The starting design was a 94-residue minibinder set against GID complex substrate-recognition subunit 4 from Schizosaccharomyces pombe.

Target sequence: MKGCSFLRNGAKFQGKQKGVSSSTLEVHVTILHVNLAKSMLCGFIHVSYTSPNNTSLTTYFEAEIIGNRFTFETKWPEWGASEEIDNRHWKRLGALKSNGKDIPLRLIQPYDPLSRETVYMRWKELAMLDKTVDYQNHNQSFPFGISYEGFYYISFSQSTGKIKGYYYHHSEPEKVLFLELNPIIDRTFPVIEFQ

Starting binder: SVDIVKAEFKNGDTYSLVVLTDDDGKIIAGAVPSDNFEKSYNKKLEEYLNGEISEEEFKRLFSSEFELKNGSKYKVTPFYDKETGEHYLDIEKL

All structures and binding effects described here were predicted by computation, not measured.

The binder's strands lay against those of the target. Binder V18, L20 and I28 covered a patch formed by target L32, H33, F44 and Y60, while binder I4 touched target L129. The binder loop carrying V32 and P33 rested on target F44, and binder A31, F37, H87 and L89 met the target's C-terminal tail around F189, P190 and I192. Each candidate made one swap in the template, meaning the best design so far.

## Candidate 1: I4L

Taken on its own, I4L appeared to disfavor predicted binding, though with some doubt. In the binder's first strand, isoleucine had rested on target L129. The leucine version could not be placed reliably, so its contacts offered no explanation. The starting design remained the template.

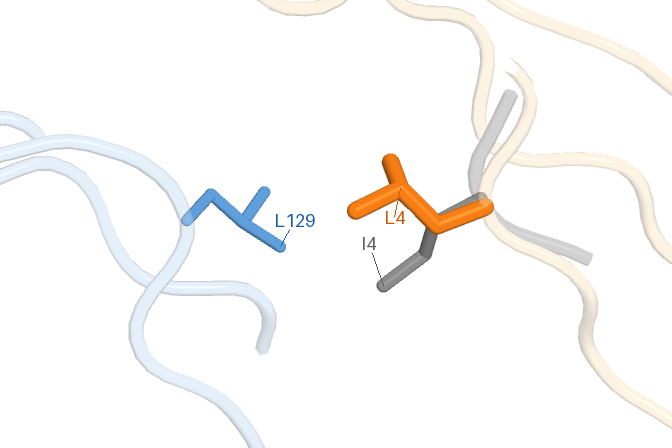
I4L beside target L129, with the old side chain in gray, the new one in orange and target residues in blue. The close-ups each come from a single predicted structure, whose polar contacts are dashed; some don't hold up in repeat predictions, and the text doesn't count them.

## Candidate 2: A29N

After A29N, the binder was predicted to bind far more tightly. Alanine in strand 3 had only grazed target L32, V191 and I192. Asparagine settled against L32 and hydrogen-bonded to its backbone, suggesting that this spot suited a polar group with some reach. The binder also shifted: its V32 left target F44 and T58, while its L89 gained a backbone hydrogen bond with target E193. This became the template.

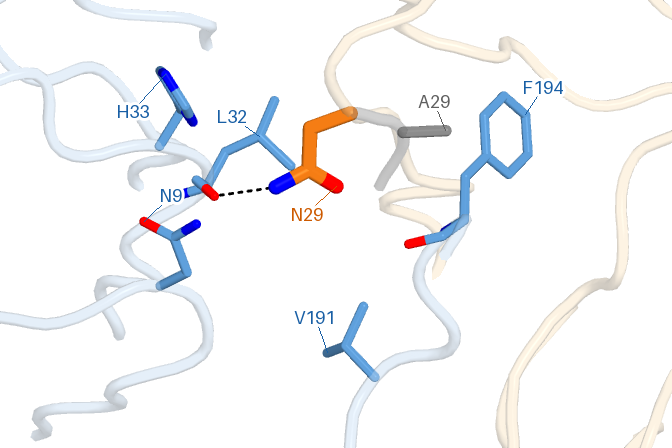
A29N with target N9, L32, H33, V191 and F194.

## Candidate 3: N42K

When N42K was introduced, predicted binding held about steady. Neither asparagine nor lysine at this helix 1 position kept a lasting hold on the target, so the added charge presumably had little to act on. The swap was not kept.

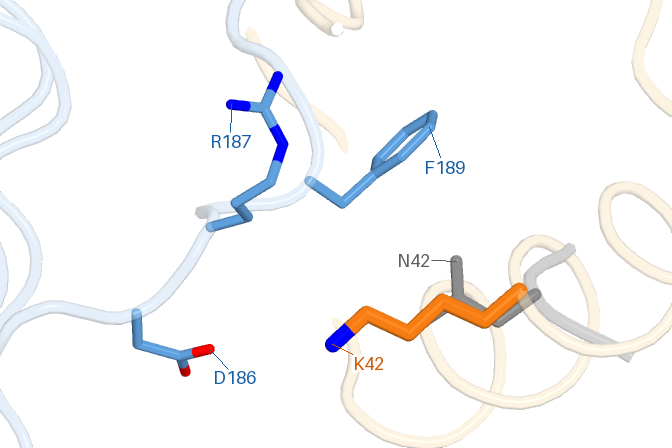
N42K with target D186, R187 and F189.

## Candidate 4: N29V

N29V strongly disfavored complex formation in the model and was dropped. Valine's side chain cannot hydrogen-bond, and both the bond and the packing with target L32 disappeared. The binder moved, pairing the backbone of V29 with target I192, but that apparently did not replace a polar side chain.

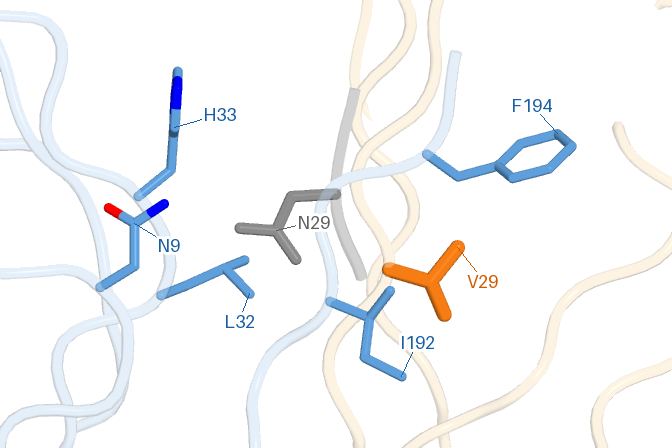
N29V with target N9, L32, H33, I192 and F194.

## Candidate 5: N42W

On its own, N42W appeared to weaken predicted binding. Tryptophan reached target T188, where asparagine had lacked a stable partner, and binder N29 gained hydrogen bonds to the target's tail. These added contacts did not explain the decline. The template stayed as it was.

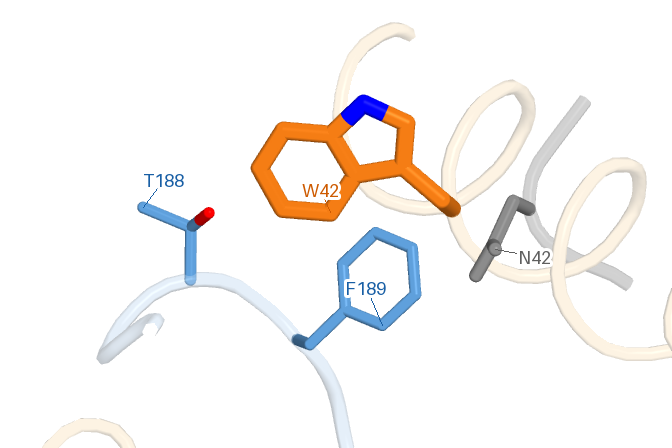
N42W beside target T188 and F189.

## Candidate 6: A31K

After A31K, the binder was expected to bind more loosely. Alanine in strand 3 had sat against target F44. Lysine kept that contact, reached target T30 and hydrogen-bonded to the backbone of target I192, but it also brought its positive charge near target K12. Repulsion may have outweighed the gains, and alanine stayed.

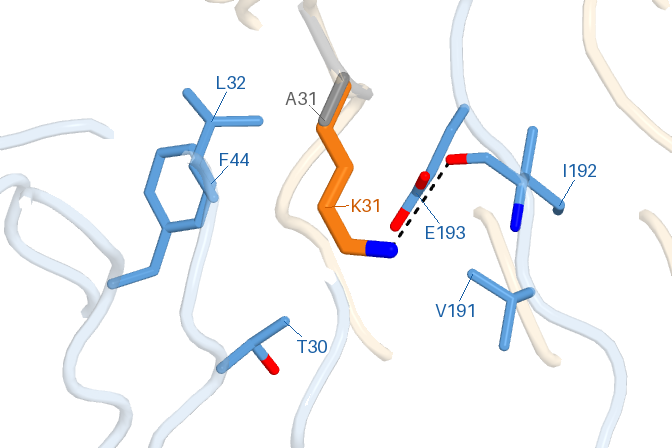
A31K among target T30, F44, I192 and E193.

## Candidate 7: N42L

Introducing N42L gave slightly tighter predicted binding. Like asparagine, leucine made no persistent target contact, and binder H87 lost touch with target P190, so the interface did not explain the gain. Leucine suits helices better than asparagine, but so does lysine, which had not helped. N42L joined A29N in the template.

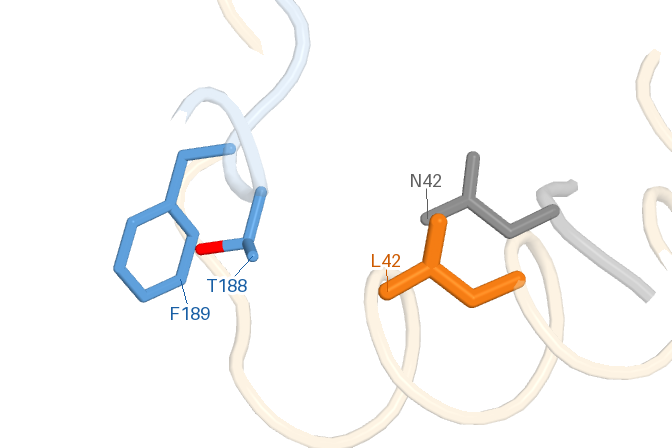
N42L beside target T188 and F189.

## Candidate 8: N29E

N29E left modelled complex formation about the same. Glutamate gave up the hydrogen bond to the backbone of target L32 but formed one with target N9, while lying against L32 and H33. Given the poorer results with alanine and valine, the position seemed to want a hydrogen-bonding side chain, with some freedom in its partner. The template kept asparagine.

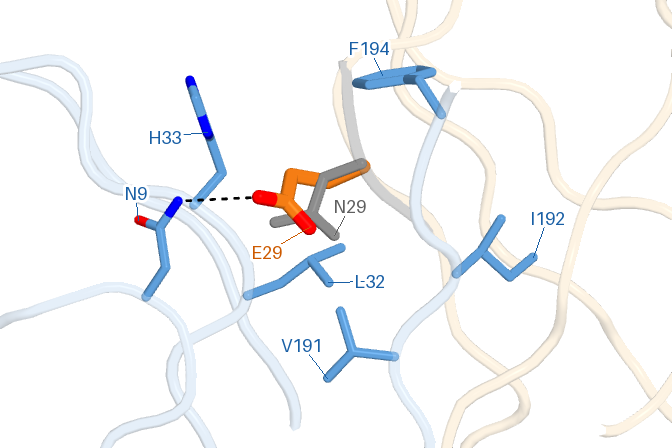
N29E with target N9, L32 and H33.

## Candidate 9: P33V

By itself, P33V appeared to cut predicted binding sharply. The loop proline had touched target F44 and L129. Valine kept both and added target T58 and V191, although binder L89 came away from target I192. Proline restricts the backbone, and that stiffness may have mattered more than extra contact. Proline was retained.

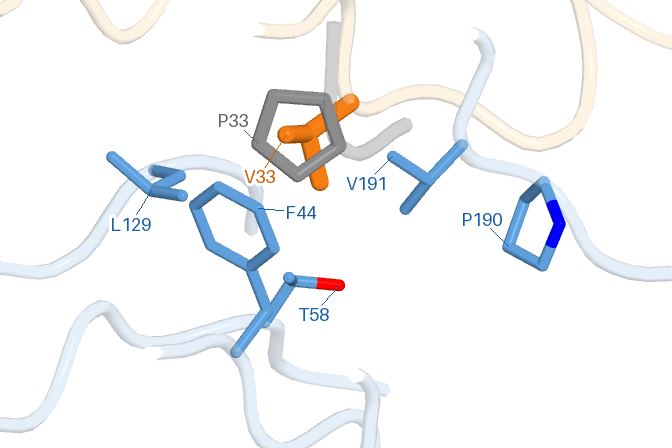
P33V among target F44, T58, L129 and V191.

## Candidate 10: D90W

After D90W, the binder was predicted to bind much as before. Aspartate in strand 6 had only brushed target Q195, whereas tryptophan lay against target E193 and Q195 and hydrogen-bonded to the latter. Binder I91 lost its contact with target F194, perhaps offsetting the gain. The template was unchanged.

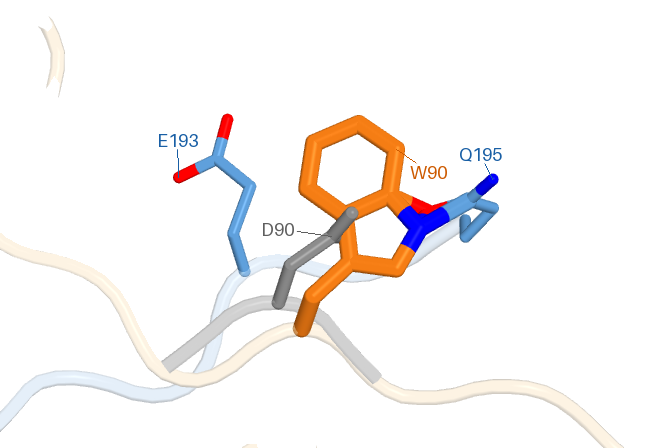
D90W beside target E193 and Q195.

## Candidate 11: S34F

When S34F went in, modelled binding became far looser. The loop serine had hardly met target D130. Phenylalanine pressed on target P190 and I192 and made a backbone hydrogen bond with P190, while the binder as a whole shifted. Making room for the ring may have forced a poorer overall fit, and the swap was discarded.

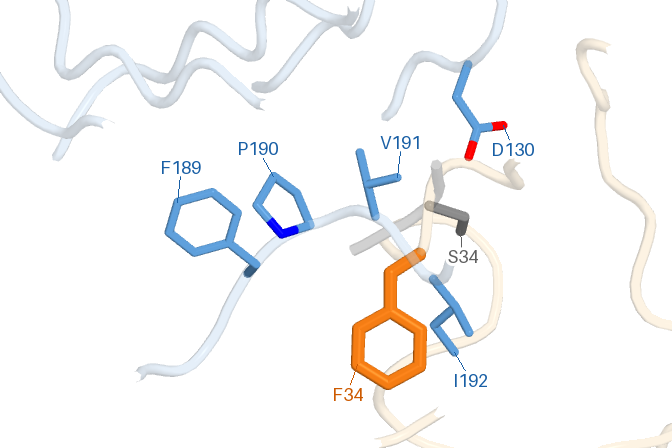
S34F with target D130, P190 and I192.

## Candidate 12: L89I

L89I was predicted to disfavor complex formation. Isoleucine preserved this strand 6 position's contact with target I192 and its backbone bond with target E193, and added target F194. The contacts gave no clear reason for the loss, though branching closer to the backbone may have fitted less comfortably. Leucine stayed.

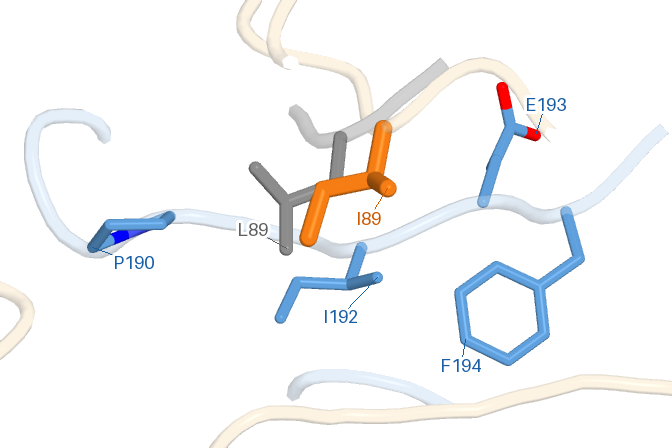
L89I with target P190, I192, E193 and F194.

## Candidate 13: E38M

Taken alone, E38M appeared to favor predicted binding slightly. Glutamate in helix 1 had leaned on target F189, whereas methionine lay on target P190 and I192, a nonpolar surface plausibly better served by a flexible, uncharged chain. Binder V32 also gained packing and a backbone hydrogen bond with I192. The template now carried A29N/E38M/N42L.

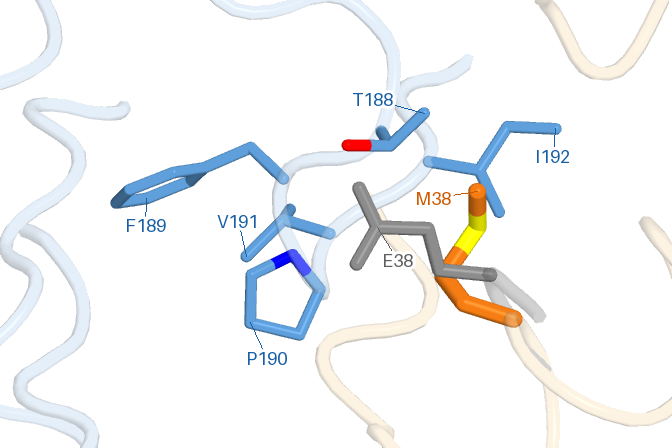
E38M beside target F189, P190 and I192.

## Candidate 14: N36K

After N36K, computed binding was about unchanged. Asparagine in helix 1 had scarcely reached target T132, and lysine found no regular partner, suggesting a position peripheral to the interface. The swap was not carried forward.

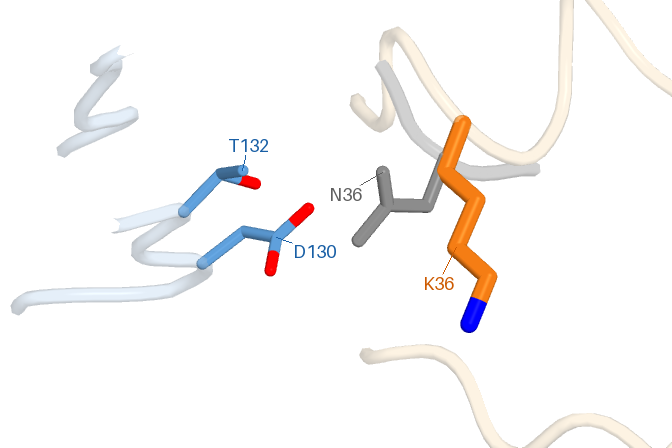
N36K with target D130 and T132.

## Candidate 15: G85W

Introducing G85W produced much looser predicted binding. Glycine in strand 6 had just skimmed target R187, and tryptophan made no lasting contact. Binder E86 gained a salt bridge with R187, but binder F66 and V76 both lost target F194. The bulky replacement may have indirectly disturbed the seating of the target's tail. Glycine was kept.

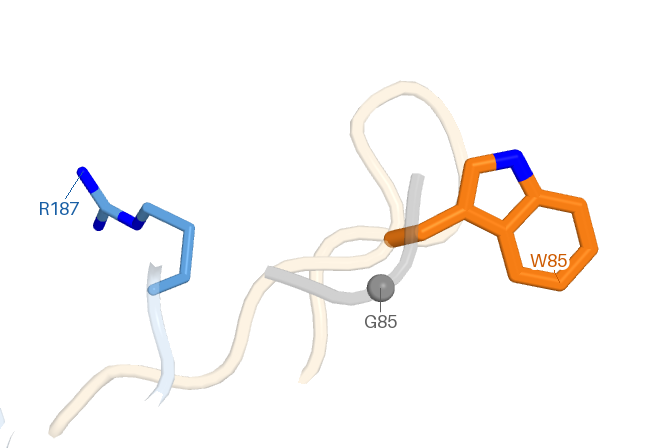
G85W with target R187.

## Candidate 16: G30L

G30L disfavored complex formation in the prediction. The backbone hydrogen bond between this strand 3 position and target F194 survived, but binder V19 lost contact with F194 and binder V32 lost its backbone bond with target I192. A side chain here probably crowded the tail, and the template kept glycine.

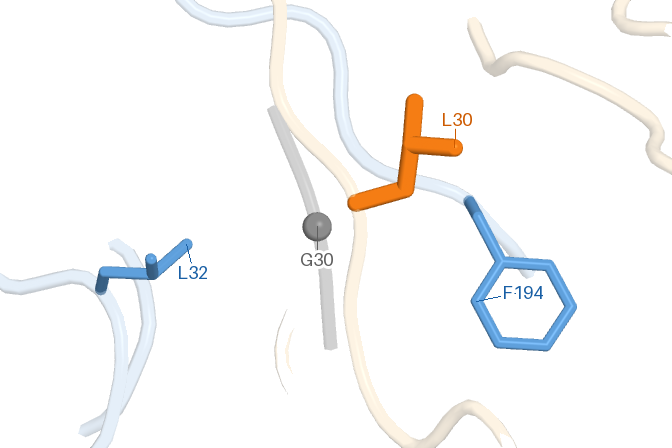
G30L with target L32 and F194.

## Candidate 17: L20P

On its own, L20P appeared to weaken predicted binding greatly. Leucine in strand 2 had covered target L32, H33 and C42, while the proline version had no trustworthy placement. Proline is shorter and lacks the backbone NH used in strand pairing, so both packing and fold may have suffered. The swap was rejected.

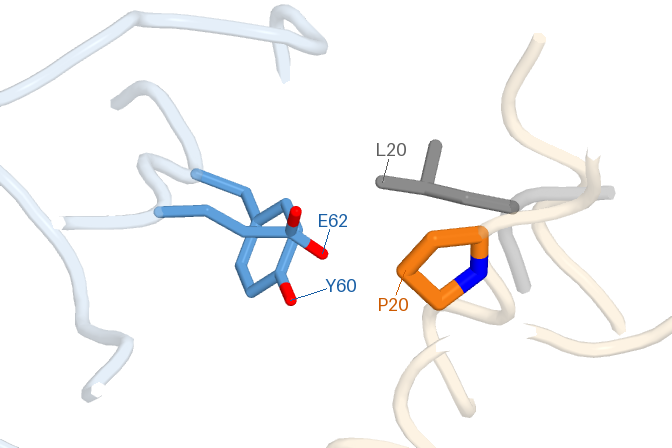
L20P with target Y60 and E62, with the old binder laid onto the new pose.

## Candidate 18: I91E

After I91E, the binder was expected to bind about as before. Glutamate in strand 6 touched target F194 as isoleucine had, perhaps through its nonpolar stem. Binder Y88 gained a hydrogen bond to target Q195, while some packing on target P190 and I192 was lost. The template kept isoleucine.

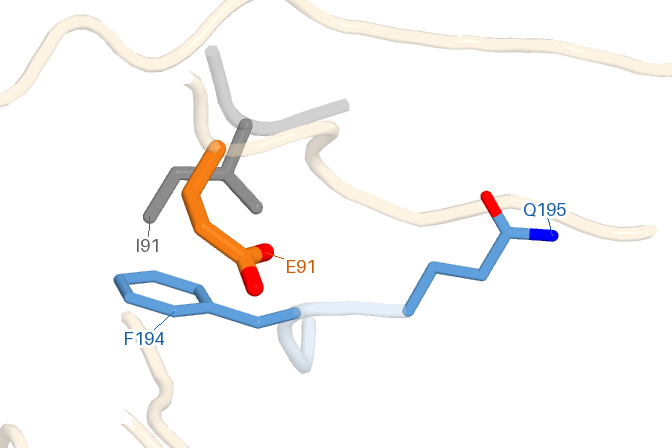
I91E beside target F194 and Q195.

## The final design and what the target wanted

The best design was A29N/E38M/N42L. It was predicted to bind far better than the start, with A29N supplying the largest step, and its modelled interface carried moderate confidence.

Final binder: SVDIVKAEFKNGDTYSLVVLTDDDGKIINGAVPSDNFMKSYLKKLEEYLNGEISEEEFKRLFSSEFELKNGSKYKVTPFYDKETGEHYLDIEKL

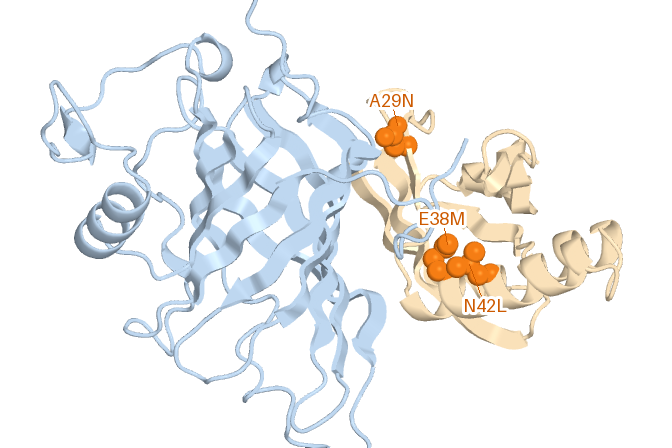
The final complex, with the target in pale blue, the binder in pale orange and side chains that differ from the start as orange spheres.

The predictions favored a binder that held two parts of the target at once. On the target's strands, they favored nonpolar cover for L32, F44, Y60 and L129, supplied by binder I4, V18 and L20, a small alanine at 31 and a proline at 33. At the edge of that patch, binder position 29 did best with a side chain that could hydrogen-bond while resting on target L32, either asparagine or glutamate.

Along the target's tail, the favored design made backbone hydrogen bonds through binder G30, V32, S34 and L89. It surrounded target F194 with nonpolar side chains, including binder V19, F66, V76 and L89. In the binder's helix, methionine at 38 and leucine at 42 each helped slightly, and in the final model they lay on target P190 and I192, and on target T188, respectively. Binder positions 36, 90 and 91 tolerated the swaps tried without benefit.

The predictions argued against bulk at binder G30, S34 or G85, tryptophan at 42, valine at 29 or 33, isoleucine at 89, proline at 20, and a lysine at 31 near target K12. Several of those swaps added contacts and still lowered predicted binding, so a side chain's fit appeared to matter more than how much of the target it touched.